How can a binder grip a surface where small nonpolar patches lie among charged side chains? It has to cover the hydrocarbon without stranding those charges away from water. That was the problem posed by a helix and the neighbouring strands of thioredoxin from Candidatus Hadarchaeia, and the binder was a nanobody. All structures and binding outcomes here were computed, and none was measured.

The target: MKKVEVFGHGCSKCEFIAKRIMDVLEELNIEGKVEKITEDSKIIERGIILTPAVVVDGVLKCEGRIPTRDEIKNWLR

The starting nanobody: QVQLVESGGGLVQAGGSLRLSCAASGRTLRNYPLGWFRQAPGKEREIVGAISSSGDDTYYADSVRGRVTISRDYAQNTVYLQMNSLKPEDTAVYYCAASFFEYPDSNGRPEDYDYWGQGTQVTVSS

The predicted pose of the binder on its target:
């Protein structure tokens, strides 16, 4: 099961990223879940400088931008 | 797009039981945490309970705690709300909703849910 964390302040970008991740999980027939992390202490603890940020299975994949569908596919495979 | 369809509503006598179903067409619900909400006439939509995408975590509102159970059937792509010991104050339209985000302790602001069903009426007569 894939564990995806979206770091940000719950803005429309975070929702858009989550929708894209859910769409890719469905396309790839992968079991996964998405959590929203909005607490500044957790963002800082992770070493995230720019939000929104995406962490897959504990590994930071991007920050400060919205990832493409192809990037997400590569991360979840 | 996820299209959610509730069913199983109807008229039931006080003290009775009813099982509501929430199903999706064209898309699996297995990765979505789901919530059940209700709205009585003249009142705001309120959470009844929620279940995580894995099914391992559930939440129930205090007004229904001990009387309702949420479960998932992944093979049938369906989520159920079993309601027991129904009271006239349980009369409402019941909605199923799905979220992009897991809410491990979050219990139910409607704005936290991204897809909604059309609702099914439950009427409890005294």
């Amino acid at each position: 099961m894939k564990k995806v964390e979206v770091f940000g302040h719950g803005c429309s970008k975070c929702e858009f990223i989550a929708k894209r991740i859910m769409d890719v999980l469905e396309e790839l027939n992968i079991e996964g879940k998405v959590e929203k992390i909005t607490e500044d202490s957790k963002i800082i603890e992770r070493g995230i400088i720019l939000t929104p940020a995406v962490v897959v299975d504990g590994v930071l994949k991007c920050e400060g931008r919205i990832p493409t569908r192809d990037e997400i596919k590569n991360w979840l495979r | 797009q996820v299209q959610l369809v509730e069913s199983g509503g109807g008229l039931v006598q006080a003290g009775g039981s009813l099982r509501l179903s929430c199903a999706a067409s064209g898309r699996t619900l297995r990765n979505y945490p789901l919530g059940w909400f209700r709205q009585a006439p003249g009142k705001e939509r309120e959470i009844v309970g929620a279940i995580s995408s894995s099914g391992d975590d559930t939440y129930y509102a205090d007004s229904v705690r001990g009387r309702v159970t949420i479960s998932r059937d992944y093979a049938q792509n369906t989520v159920y709300l079993q309601m027991n010991s129904l009271k006239p104050e349980d009369t409402a339209v019941y909605y199923c909703a799905a979220s992009f985000f897991e809410y491990p302790d979050s219990n139910g602001r409607p704005e936290d849910y991204d897809y909604w069903g059309q609702g099914t009426q439950v009427t409890v007569s005294s």

Residues were numbered sequentially along each chain, without an antibody scheme. In the binder's CDR3 loop, Phe100 lay on the target helix, Phe101 reached between helix and strands, and Glu102 paired its backbone with target Val34. In CDR1, Arg27 formed a salt bridge with target Asp23. This design was the first incumbent, the running best from which each variant was made and against which it was judged.

## Variant 1

T28P with F101L was predicted to be severely damaging. Binder Thr28 had only grazed target Glu26, but Phe101 had contacted target Val6, Glu15, Ala18 and Val34 through Lys36. No reliable pose emerged. Leucine may have underfilled that space, or proline may have distorted CDR1.

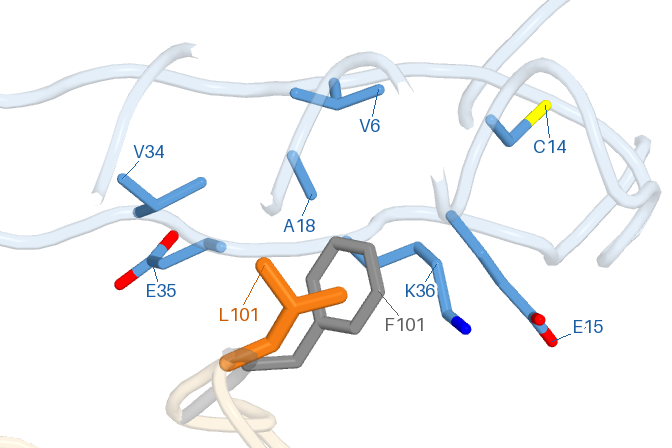
F101L is shown near target Val6, Ala18 and Val34, with the old side chain gray, the new one orange and target residues blue. These views use one predicted model apiece and draw its polar contacts as dashes; the discussion ignores those that don't recur across predictions.

## Variant 2

P33V with S54G ranked lower. Neither original residue had touched the target steadily, so contacts did not explain why the model could no longer place the binder reliably.

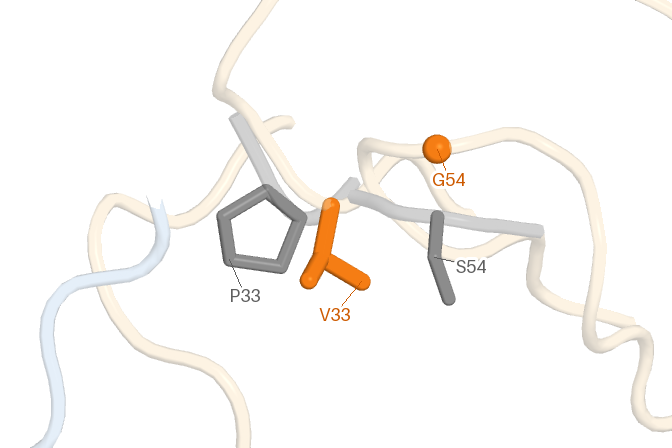
S54G and P33V are shown, with no target residue near enough to draw.

## Variant 3

F100L with P110E ranked far higher and became the incumbent. Leu100 kept target Ala18 and Lys19 and exchanged Met22 for Glu15, while binder Asn31 picked up target Met22 and Phe101 gained target Cys14. The smaller side chain may have let the loops settle, though Glu110, with no steady contact, could have helped indirectly.

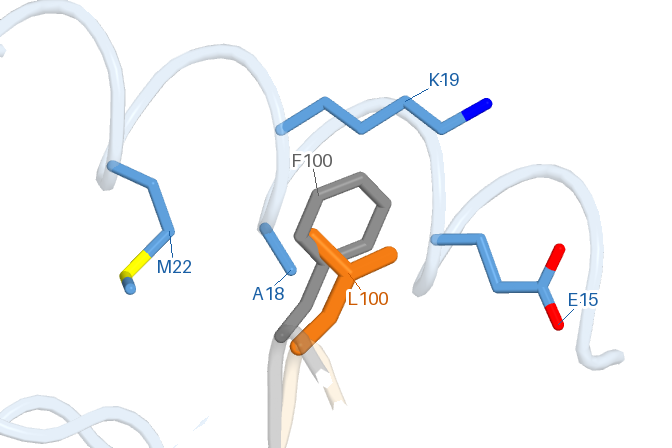
F100L is shown beside target Glu15, Ala18, Lys19 and Met22.

## Variant 4

With R30V and N31T, the nanobody was much less likely to bind, by the model. Arg30 had hydrogen-bonded to target Asn29, and Asn31 to the backbone of target Ile30 and Gly32. The pose became uncertain, perhaps because valine's side chain cannot hydrogen-bond and threonine's has less reach than asparagine's.

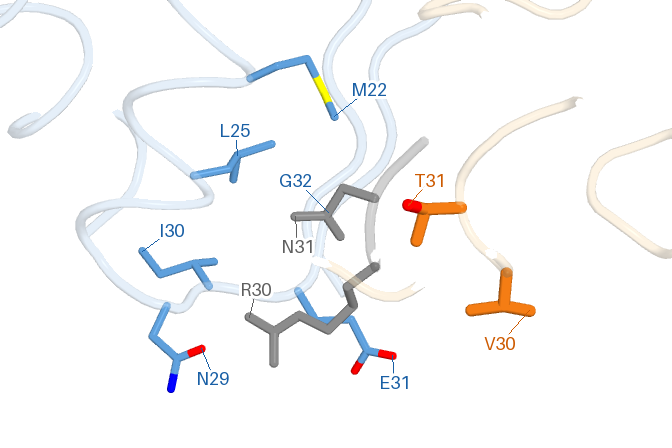
R30V and N31T appear with target Asn29 through Gly32.

## Variant 5

L100V with P104E was predicted to be advantageous, and both were kept. Val100 lay against target Ala18, Lys19 and Met22, while Glu104 made no lasting contact. Binder Asn31 lost target Met22, but Thr28 gained a backbone hydrogen bond to target Glu26, and Asp114 settled against target Glu15 and Lys19. Compact valine plausibly fitted the helix more closely.

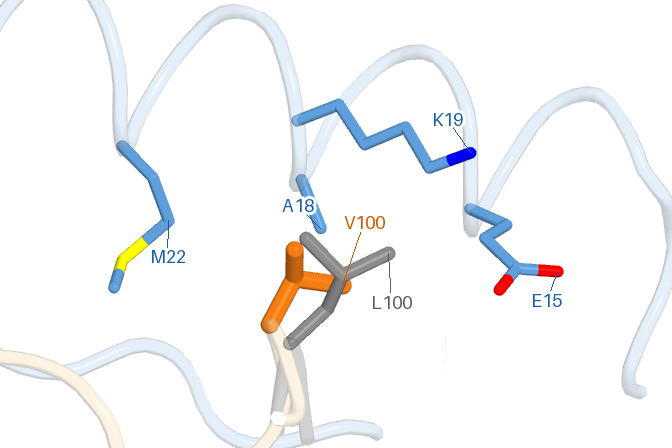
L100V faces target Glu15, Ala18, Lys19 and Met22.

## Variant 6

V100R with E102Y ranked far lower. Val100 had covered a largely nonpolar patch, and Glu102 had rested on target Lys33; now no dependable complex formed in the model. A long, positive arginine near target Lys19 was a suspect, but this pair alone could not show that.

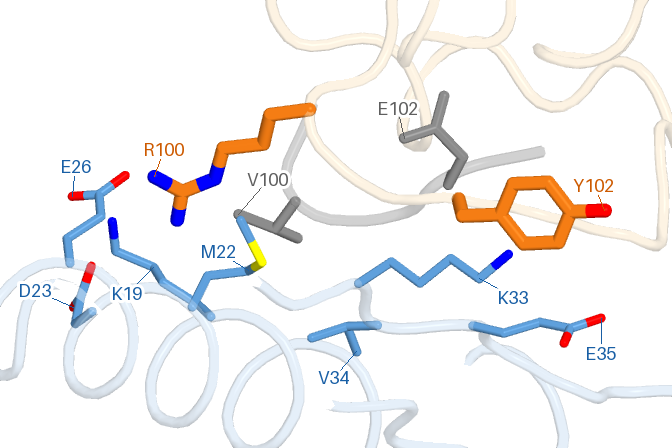
V100R and E102Y are drawn with target Lys19, Met22, Lys33 and Val34.

## Variant 7

F101W with E102Y was predicted to be tolerated, ranking about level, so the incumbent stayed. Trp101 retained the phenylalanine's contacts and added a hydrogen bond to target Glu15. Tyr102 preserved the packing on target Lys33 and the bond to Val34, which needs only backbone atoms. Lost contacts, from binder Arg30 to target Glu31 and binder Asp114 to target Glu15, may have offset any gain.

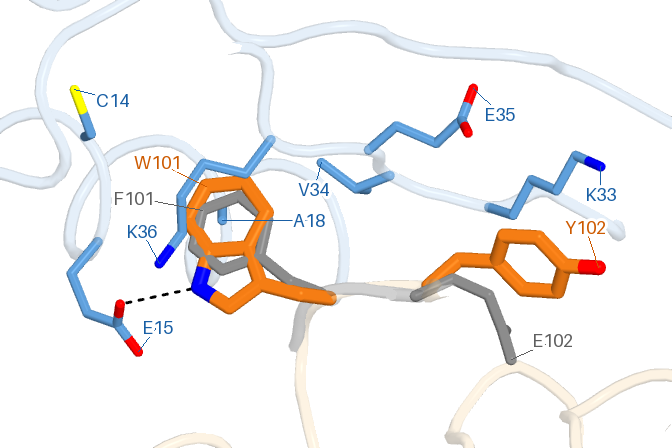
F101W and E102Y are shown among target Glu15, Ala18, Lys33 and Val34.

## Variant 8

Combining V100R with F101W was predicted to be highly damaging. Both original residues had touched the helix, and the variant found no convincing pose. Since Trp101 and Tyr102 had been tolerated together, arginine was the likely cause here and in variant 6.

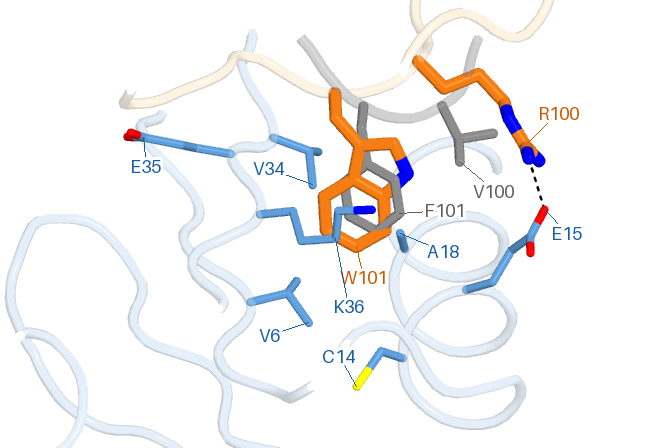
F101W and V100R appear near target Cys14, Glu15, Ala18 and Val34.

## Variant 9

Y103M with Y115I ranked far below the incumbent. Tyr103 had leaned on target Lys36, and Tyr115 had just brushed target Lys19. With both rings gone, the binder's placement was unresolved, an effect those modest contacts did not readily explain.

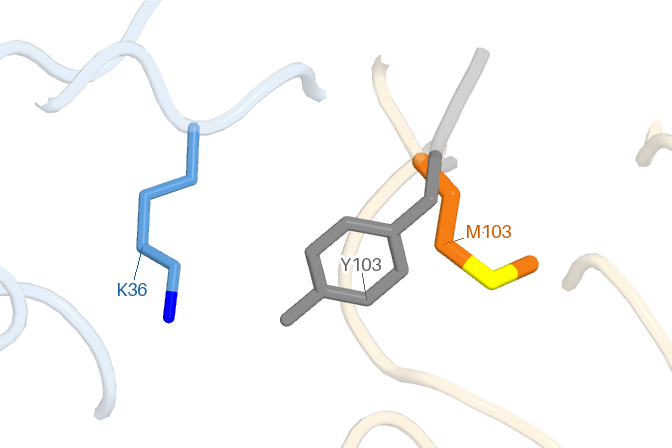
Y103M is shown beside target Lys36.

## Variant 10

P33V with V100F made binding much less likely, by the model. No trustworthy pose remained. Restoring the ring may have crowded target Ala18, Lys19 and Met22, where valine had sat, although P33V, at a position without steady contact, had also featured in an earlier setback.

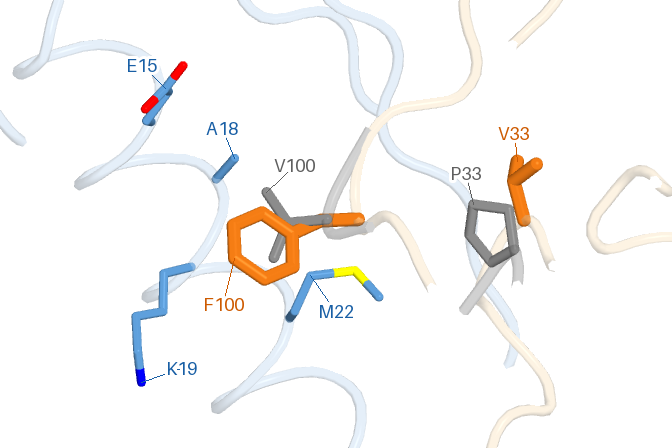
V100F and P33V are shown with target Ala18, Lys19 and Met22.

## Variant 11

Y103M with D114L ranked higher, giving a new incumbent. Asp114 had held a negative charge close to target Glu15; leucine kept the packing on target Glu15 and Lys19 and presumably relieved the repulsion. Met103 let go of target Lys36, which formed a salt bridge with binder Asp112 instead. Either change could have outweighed Phe101's loss of target Val6 and Glu35.

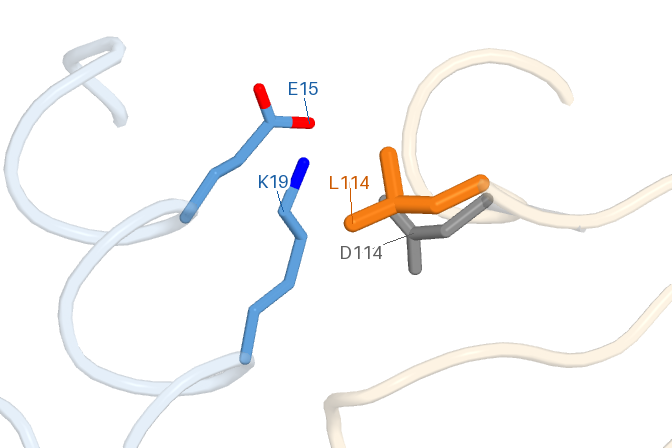
D114L appears beside target Glu15 and Lys19.

## Variant 12

F101I with Y115F was predicted to be very damaging. Phe101 had bridged helix and strand, whereas Tyr115 had only skimmed target Lys19. The model could not settle on a pose. As in variant 1, an aliphatic residue may have been a poor substitute for the ring at 101, though Y115F could also have mattered.

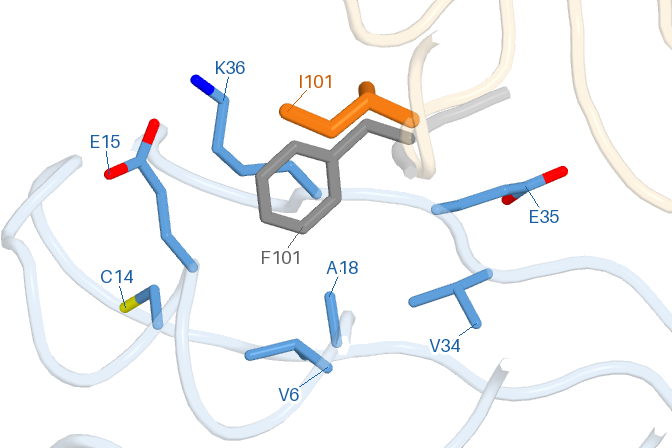
F101I is laid onto the earlier design's pose, near target Cys14, Ala18 and Val34.

## Variant 13

S53F with Y115F ranked much lower. Where Ser53 had scarcely reached target Lys33, Phe53 covered target Met1 and Glu31 through Lys33. Phe115 pressed against target Lys19, while binder Arg30 lost target Glu31. The added packing may have come at the price of shielding charged groups from water.

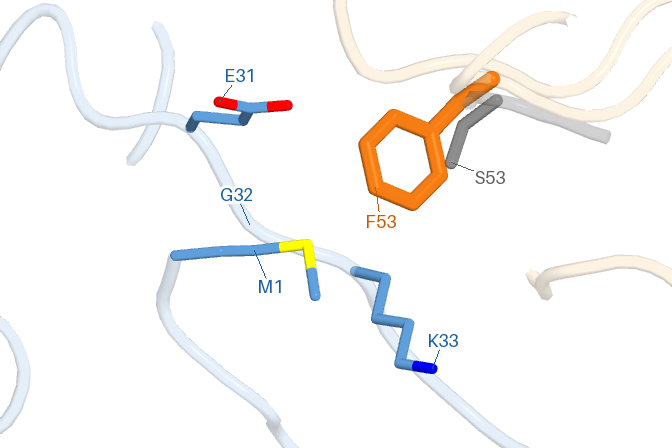
S53F is shown with target Met1, Glu31, Gly32 and Lys33.

## Variant 14

The variant carrying V100P and E102I was far less likely to bind, by the model. Pro100 held only target Ala18, giving up Lys19 and Met22. Ile102 kept the strand contacts and added target Glu35, while binder Arg30 lost target Glu31. Poorer helix coverage, or proline's rigid backbone, was a plausible cause.

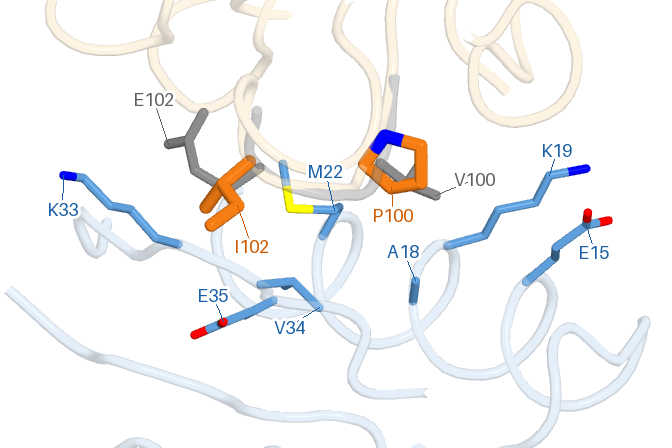
V100P and E102I are drawn with target Ala18, Lys19, Met22 and Lys33 through Glu35.

## Variant 15

V100R with L114D was predicted to be strongly damaging. Both original side chains had rested on target Lys19, and with charges in their place no credible pose emerged. The variant combined two suspected liabilities: arginine on the helix patch and aspartate near target Glu15.

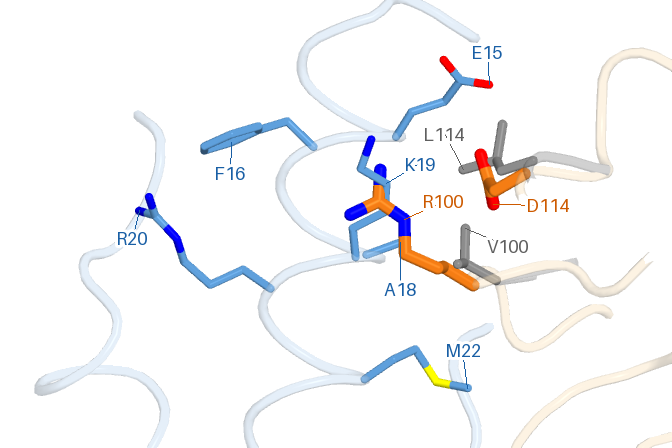
V100R and L114D are overlaid on the earlier design's pose, beside target Glu15, Lys19 and Met22.

## Variant 16

R27W with V100I ranked far lower. Arg27 had formed salt bridges with target Asp23 and Glu26; tryptophan hardly reached Glu26, and binder Thr28 lost its packing there. Ile100 kept valine's contacts and added target Glu15. The lost charge pairing seemed the likelier cause, though isoleucine's extra bulk was not ruled out.

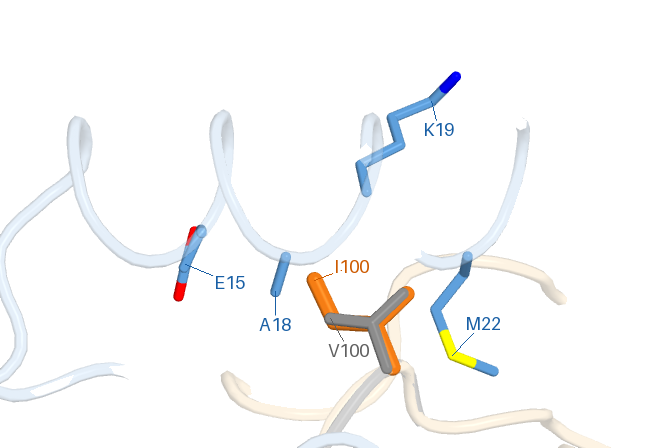
V100I is shown against target Glu15, Ala18, Lys19 and Met22.

## Variant 17

S53M with Y115D left the nanobody much less likely to bind, by the model. Two glancing contacts had grown: Met53 lay on target Met1, Gly32 and Lys33, and Asp115 formed a salt bridge with target Lys19. Binder Phe101 also regained target Val6 and Glu35. These gains did not explain the result.

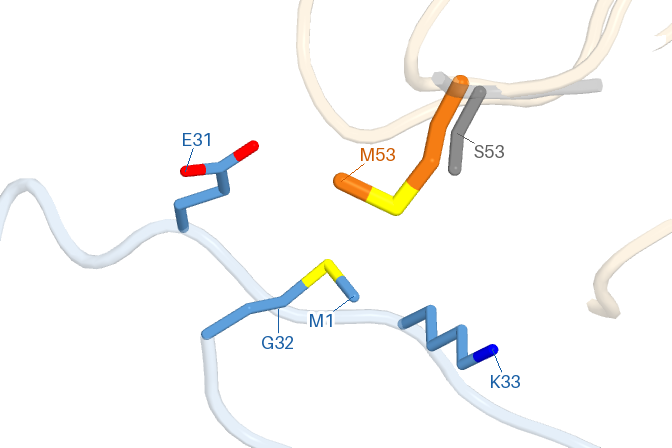
S53M appears with target Met1, Glu31, Gly32 and Lys33.

## The resulting design

The overall best was variant 11, which ranked far higher than the start and had a confidently predicted interface. It carried F100V, Y103M, P104E, P110E and D114L.

Its sequence: QVQLVESGGGLVQAGGSLRLSCAASGRTLRNYPLGWFRQAPGKEREIVGAISSSGDDTYYADSVRGRVTISRDYAQNTVYLQMNSLKPEDTAVYYCAASVFEMEDSNGREEDYLYWGQGTQVTVSS

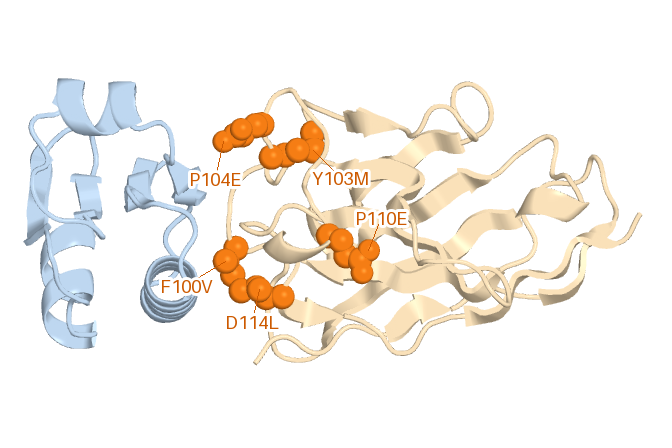
The final complex is shown with the target pale blue, the binder pale orange and the side chains that differ from the start as orange spheres.

So what did this target want? Replacements came in pairs, so the preferences were inferences. In CDR3, the predictions favored compact, nonpolar valine at 100 against target Ala18, Lys19 and Met22, and an aromatic ring at 101 between helix and strand. They accepted glutamate or tyrosine at 102, with its backbone paired to target Val34. They favored neutral leucine at 114 beside target Glu15, in a design where binder Asp112 met target Lys36. In CDR1, they favored keeping Arg27 for target Asp23 and Glu26, along with Arg30 and Asn31 against the target's loop.

The predictions argued against arginine, phenylalanine or proline at binder position 100, aliphatic residues at 101 and a negative charge at 114. Every variant that replaced binder Pro33 or Tyr115, or enlarged Ser53, also ranked lower, even when it added contacts.